Let's begin with the starting design, a 67-residue minibinder modelled against an initiator Rep protein WH1 domain-containing protein from Gammaproteobacteria. Every structure and every effect on binding here was computed, not measured.

The target: MKLVVKDNSLINASYSLGLVEQRIMLLAIVEARETGQGIDTDTFLEVHAQHYADRFDIDVNNAYSMLSEATQTLFNRQVTYTVHDEKRNKPEKRVVRWVSGISYVEGAGVVKLRFAPEVVPLITRLEKNFTSYELEQVKSLNTYATRLYEILVSWRSVGKVTITLEELRNNLGLIDEYSRLEAFKRRVLDLAITQINQHTDITAEYEQHKQGRVITGFTFKFKVKKDKVKITAKIETDKSDMFTVEGLNDKQLGRITRNKQFIADYNHLVSSTSPAGQDPKAWEFEMINRLKKDASQFKKRPIREYLDY

The starting binder: DDDDDDDEQFQAIFKFLIRMLKNITPKDSRYRENLDILEKEVDKGDVSDESYYQFYMLMRRILLGPR

The predicted pose of the binder on its target:
Amino acid sequence: MKLVVKDNSLINASYSLGLVEQRIMLLAIVEARETGQGIDTDTFLEVHAQHYADRFDIDVNNAYSMLSEATQTLFNRQVTYTVHDEKRNKPEKRVVRWVSGISYVEGAGVVKLRFAPEVVPLITRLEKNFTSYELEQVKSLNTYATRLYEILVSWRSVGKVTITLEELRNNLGLIDEYSRLEAFKRRVLDLAITQINQHTDITAEYEQHKQGRVITGFTFKFKVKKDKVKITAKIETDKSDMFTVEGLNDKQLGRITRNKQFIADYNHLVSSTSPAGQDPKAWEFEMINRLKKDASQFKKRPIREYLDY
Amino acid sequence: DDDDDDDEQFQAIFKFLIRMLKNITPKDSRYRENLDILEKEVDKGDVSDESYYQFYMLMRRILLGPR
Repeated sequence: MKLVVKDNSLINASYSLGLVEQRIMLLAIVEARETGQGIDTDTFLEVHAQHYADRFDIDVNNAYSMLSEATQTLFNRQVTYTVHDEKRNKPEKRVVRWVSGISYVEGAGVVKLRFAPEVVPLITRLEKNFTSYELEQVKSLNTYATRLYEILVSWRSVGKVTITLEELRNNLGLIDEYSRLEAFKRRVLDLAITQINQHTDITAEYEQHKQGRVITGFTFKFKVKKDKVKITAKIETDKSDMFTVEGLNDKQLGRITRNKQFIADYNHLVSSTSPAGQDPKAWEFEMINRLKKDASQFKKRPIREYLDY
Repeated sequence: DDDDDDDEQFQAIFKFLIRMLKNITPKDSRYRENLDILEKEVDKGDVSDESYYQFYMLMRRILLGPR
């Protein structure tokens, strides 16, 4: 089934949704991705009033009532779209809901929502395209280069971003390491830029900024590589890299096997009567060994997606 | 040809999601220019794999990043 949202319907849906409803929907999407839960037609996603209140700087008591009220109004929000009726060779206008179910757990401050069957494929296609692109770009980057690339790509349409030294260090997860500027530049920034330029779809460079004699920040400038954009014949082989464990260390493999979605996806591979089926640590060790030996058995999701928790 | 129709339908809902993210983002946000430009690119049909990745990264920073 194909969902076509007309421009008028898109405009009306955007303005007819209240601010709280839009926040809930986007939070549910991003949280599902970050926790590894995924989005499907059967699973209720959770949005917590405390997180909502913290994120949007709202008193938590007001967030409780805002989420409770949005539970009733969001259920009634509609998407109008047109498909082609092949039998009659005519357009067919359909009206469906954004969510197929929604509830509020009173006292607990939790909204639970489930996206409608017509909406789910569009959201999951976004997630699949993101995951496939991310693996292609960051699979050969170290941790700092990955985080720097993620920062730069959030500014991709602008092609330039200025970041303070302290903000950059915090975003890279550097608290006490590389405290001297020259060590930070040589061992973190210069290496990250080299890896980004070698392995990703952008070419980046940076300039430092001063206030007096003190370095205060950096401006990164970057461009999309023309050759990579014009050469698209590699698409068939890119997906095989999503199912390999090359470049993952033992700690990352352990995190993957402890991801609850990974366990749900693959608990059937080990008999409940075997030693590995009877001990969670033995199960983890067995799955790590199978991942190292032949990751091709693990195709339900890109393997690195299980690290996003 | 079915793949082309799927891409157009997907791009339409992608435009909607970008507008939602823009609507919930304060007008004085440092990310406002990013969203304006991304919206214009998508409105012209200039949608690519990079556009989806940028959108997700913007969503993470706006909804989950430091306030």

The binder's first helix laid nonpolar side chains against target Leu26, Trp98, Leu122 and Leu126. Its second met target Ser154 through Val158. Its third ran from target Tyr133 past Glu34, ending in a tail beside target Arg55. This design was our first lead.

## Variant 1: Y53F

Y53F weakened the modelled interaction. In helix 3, binder Tyr53 nestled among target Phe130, Tyr133, Glu134, Tyr149 and Val153, and phenylalanine kept them all. Hydrogen bonds to target Arg125 and Ser157 disappeared elsewhere, but the local contacts did not explain why losing a hydroxyl mattered.

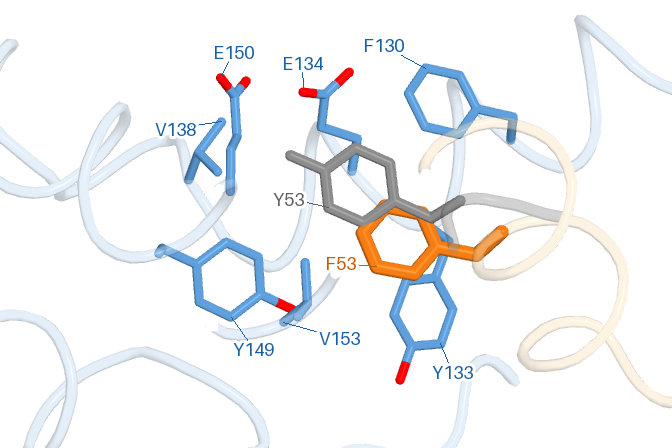
Y53F, with the old side chain gray, the new one orange, and target residues including Phe130 and Tyr133 blue. Only one of the repeated predictions is pictured each time, with dashes for its possible hydrogen bonds; the text follows the consensus of the predictions, so the two can differ.

## Variant 2: Q9F/I62E/L64K

Q9F/I62E/L64K badly underperformed in silico. Binder Gln9 had hydrogen-bonded to the backbone of target Leu3, while in helix 3, Ile62's backbone bonded to target Arg55 and Leu64 touched target Val30 and Glu34. The variant could not be placed reliably. Charging two nonpolar positions may have hurt, but no mutation was isolated.

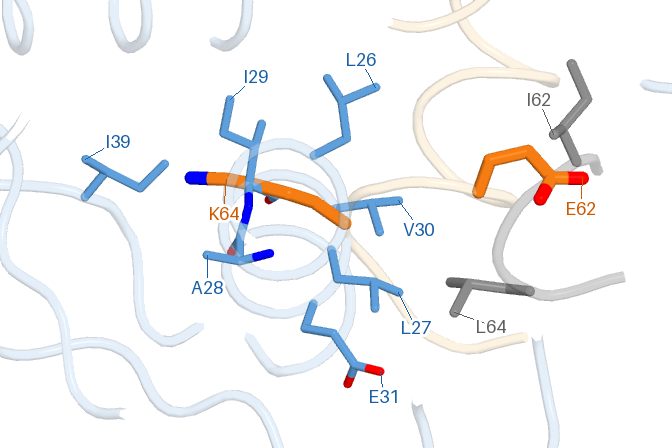
I62E and L64K, overlaid on the lead's pose near target Val30 and Glu31.

## Variant 3: G65W

G65W was predicted to diminish binding sharply. The tail's Gly65 had hydrogen-bonded through its backbone to target Arg55, and with tryptophan no dependable pose emerged. Perhaps this loop needed glycine's small size or backbone freedom.

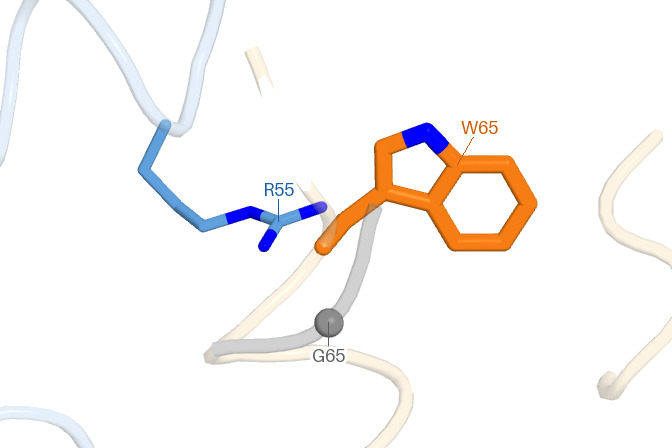
G65W, overlaid on the lead's pose beside target Arg55.

## Variant 4: E50G

With E50G, the modelled interaction got much weaker. Binder Glu50 had rested against target Tyr133 and Arg156, close to the like charge of Asp201. You might expect removing that repulsion to help, yet the binder's placement became uncertain. Glycine also removed the packing surface and may have loosened helix 3.

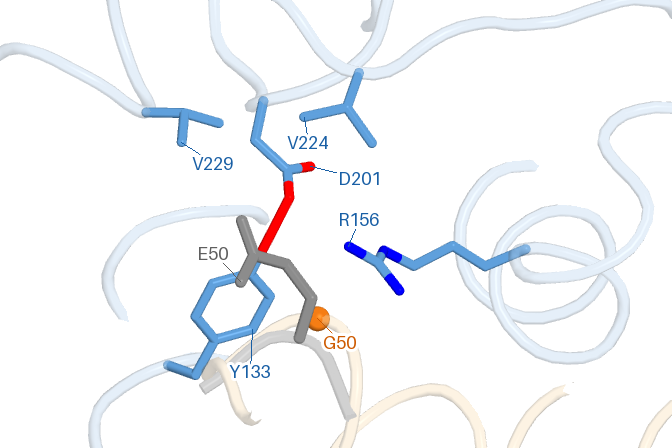
E50G, overlaid on the lead's pose near target Tyr133, Arg156 and Asp201.

## Variant 5: F10L

F10L left predicted binding about the same. In helix 1, Phe10 had touched target Leu122, Arg125 and Leu126; the smaller leucine met Pro121 and Leu122 in a shifted pose. New hydrogen bonds to target Tyr81 and His84 may have offset lost polar contacts with Arg125. The mutation was not kept.

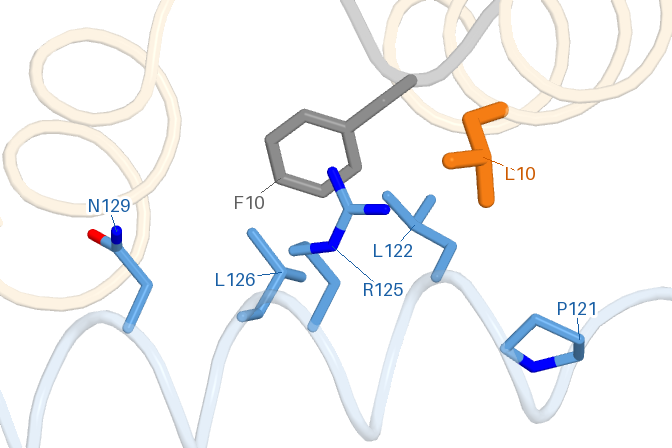
F10L with target Pro121, Leu122, Arg125 and Leu126.

## Variant 6: D2T/E50L/Y53L

D2T/E50L/Y53L fell far behind the current lead in silico. It removed the charge that paired binder Asp2 with target Lys2, and replaced two helix 3 residues bordering target Tyr133. Without a trustworthy pose, the loss could not be traced to any one mutation.

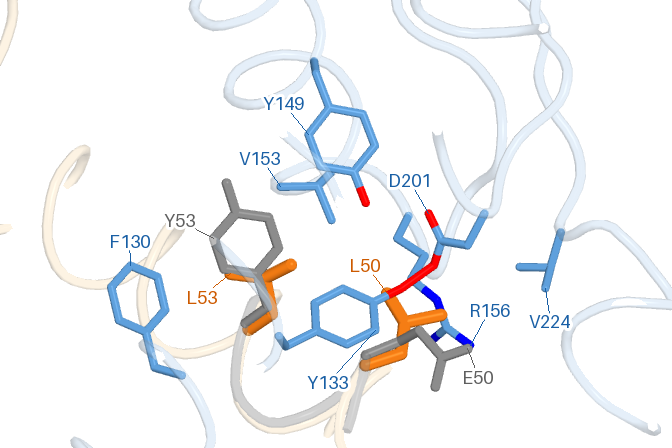
E50L and Y53L, overlaid on the lead's pose near target Phe130, Tyr133 and Arg156.

## Variant 7: D2E/D49Y/R60M

Predicted binding dropped steeply with D2E/D49Y/R60M. Binder position 2 stayed acidic, Asp49 beside target Tyr133 became bulkier, and methionine could not reproduce Arg60's salt bridges to target Glu34 and Glu150. Those bridges were plausible suspects, though no clear pose emerged to check.

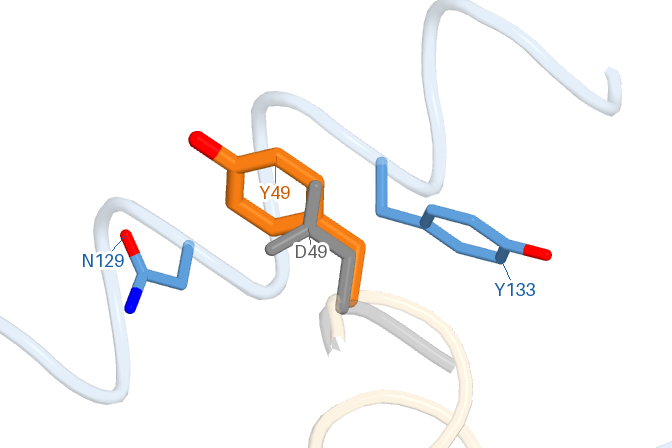
D49Y, overlaid on the lead's pose near target Asn129 and Tyr133.

## Variant 8: R30Y/L63W/R67F

R30Y/L63W/R67F made the modelled interaction far weaker. Binder Arg30 had paired with target Glu167, Leu63 had fitted among target Leu26, Leu27, Val30 and Phe56, and Arg67 had bonded to target Asp54's backbone. The new arrangement was unresolved; lost charges and crowding by tryptophan could both have contributed.

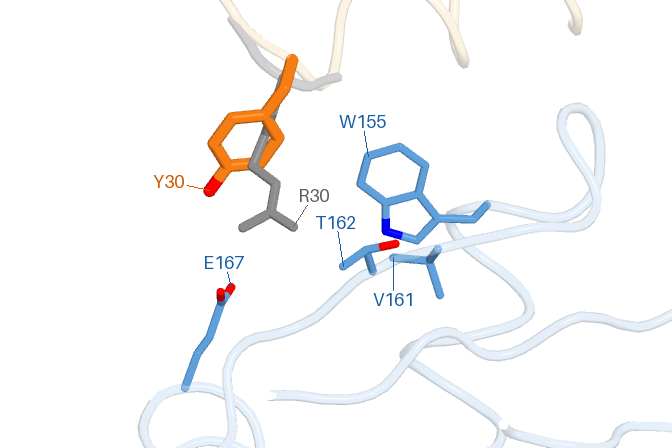
R30Y, overlaid on the lead's pose near target Trp155 and Glu167.

## Variant 9: R67Q

R67Q alone was predicted to diminish binding greatly. The binder's terminal arginine had lain along target Asp54 and Arg55, whereas glutamine only grazed Arg55. The pose shifted, and helix 2 lost contacts with target Ser154, Trp155 and Val158. This suggested that the long, positive side chain helped anchor the whole binder.

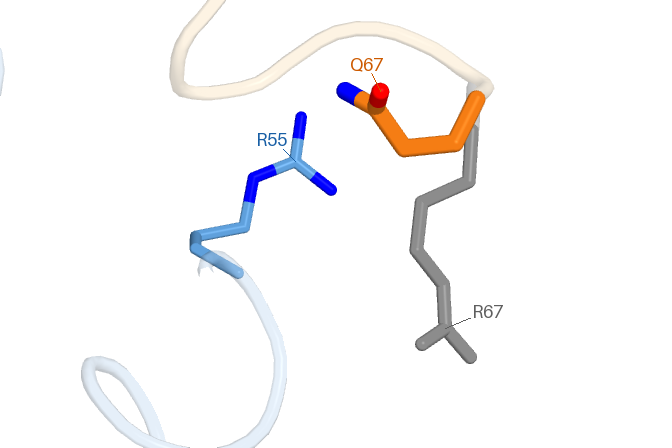
R67Q beside target Arg55, with the old binder overlaid on the new pose.

## Variant 10: F16W/Y53M/M57H

F16W/Y53M/M57H roughly tied the current lead in silico and was set aside. Binder Trp16 kept most of phenylalanine's neighbours and hydrogen-bonded to target Leu10's backbone. Binder Met53 lacked tyrosine's contact with target Phe130, while His57 gained a hydrogen bond to target Glu134. Gains and losses may have cancelled.

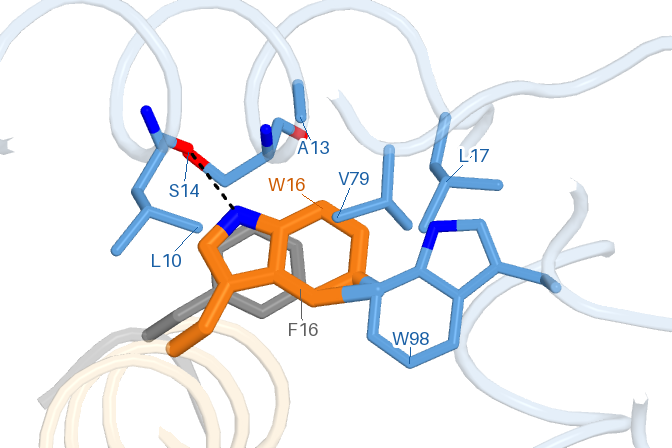
F16W with target Leu10, Ala13, Ser14, Leu17 and Trp98.

## Variant 11: F10L/F16T/Y52A

F10L/F16T/Y52A underperformed heavily in silico, leaving no credible pose. Binder Phe16 had covered a patch including target Leu10, Leu17 and Trp98, and Tyr52 had met target Leu126 and Asn129. Since F10L alone was neutral, losing one or both of these other rings probably mattered.

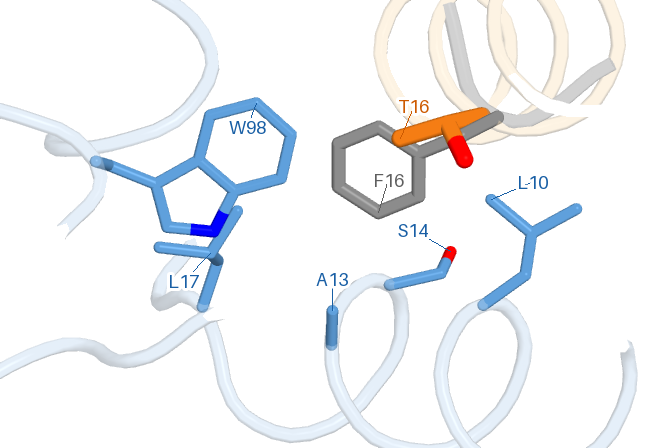
F16T, overlaid on the lead's pose near target Leu10, Leu17 and Trp98.

## Variant 12: D5E/F10L/N34P

D5E/F10L/N34P was predicted to boost binding and became the current lead. Binder position 5 made no steady contact before or after, and Leu10 kept phenylalanine's partners. In helix 2, Pro34 still touched target Trp155 and Val158, but asparagine's hydrogen bond to target Ser154 gave way to a backbone bond with Ser157.

Binder Glu41 traded its bond to target Ser157 for a salt bridge with Arg156, and binder Gln54 gained hydrogen bonds to both. Proline may have reseated helix 2, though it was never tested alone.

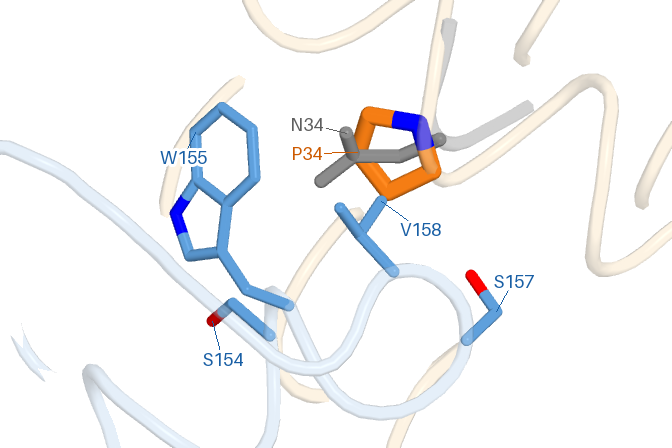
N34P with target Ser154, Trp155, Ser157 and Val158.

## Variant 13: Q54W

Adding Q54W to the current lead weakened the modelled interaction. From helix 3, Gln54 had hydrogen-bonded to target Ser154, Arg156 and Ser157; tryptophan found no lasting contact. The new bonds from binder Pro34 and Glu41 went too. Apparently a bulky ring could not stand in for the amide, and Gln54 stayed.

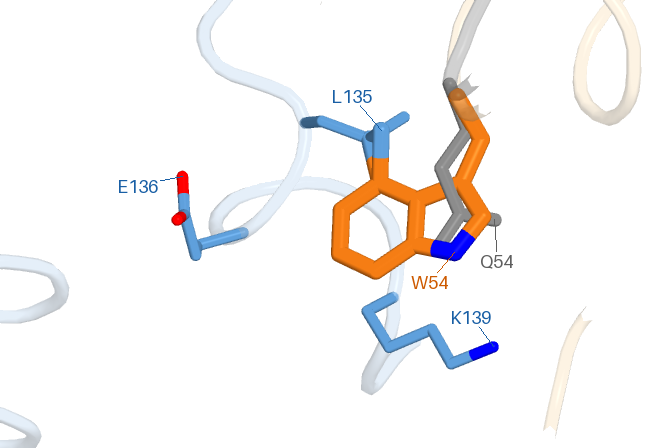
Q54W with target Leu135, Glu136 and Lys139, the old binder overlaid on the new pose.

## Variant 14: I13F

I13F outperformed the current lead in silico and was kept. In helix 1, Ile13 had touched target Trp98 and Leu122. Phenylalanine retained both and also reached target Leu10, Ile123 and Leu126, likely filling this hydrophobic pocket more completely.

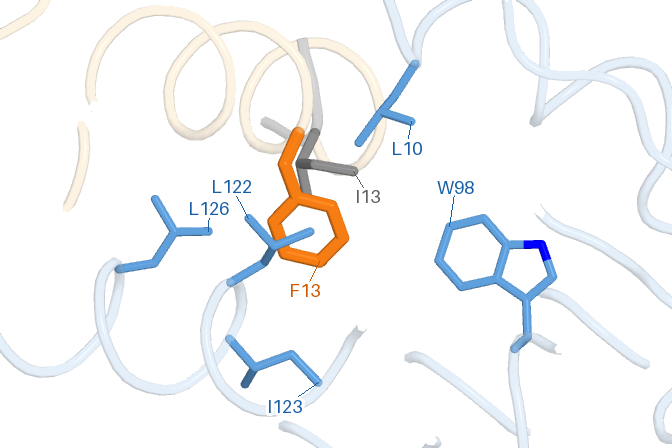
I13F with target Leu10, Trp98, Leu122, Ile123 and Leu126.

## What the predictions favored

The best design carried D5E/F10L/I13F/N34P, with a far stronger modelled interaction than the start.

Its sequence: DDDDEDDEQLQAFFKFLIRMLKNITPKDSRYREPLDILEKEVDKGDVSDESYYQFYMLMRRILLGPR

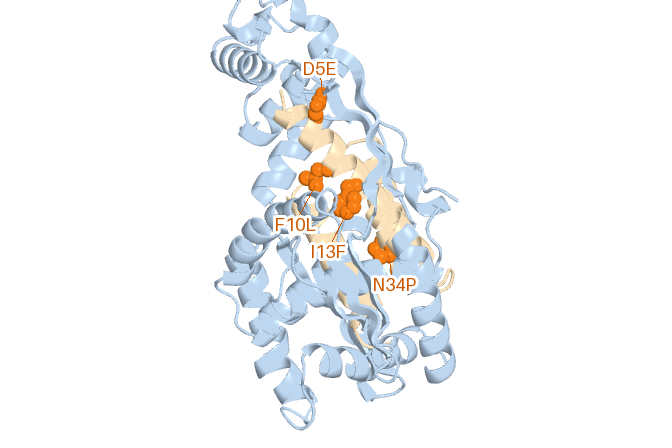
The final complex, with the target pale blue, the binder pale orange and the mutated side chains as orange spheres.

So what did this target want? Along its hydrophobic surface, the predictions favored phenylalanine at binder position 13 and an aromatic ring at 16, with either leucine or phenylalanine at 10. The best design also retained Tyr52, Tyr53 and Leu63 for packing.

Against target Ser154 through Val158, they favored a polar network built on binder Gln54, accompanied by Pro34 and Glu41. In the tail they preferred Gly65 and Arg67. Binder Arg30 and Arg60 supplied salt bridges, although neither was tested alone.

They argued against tryptophan at binder position 54 or 65, glycine at 50, phenylalanine at 53, glutamine at 67, and stripping several aromatic contacts at once.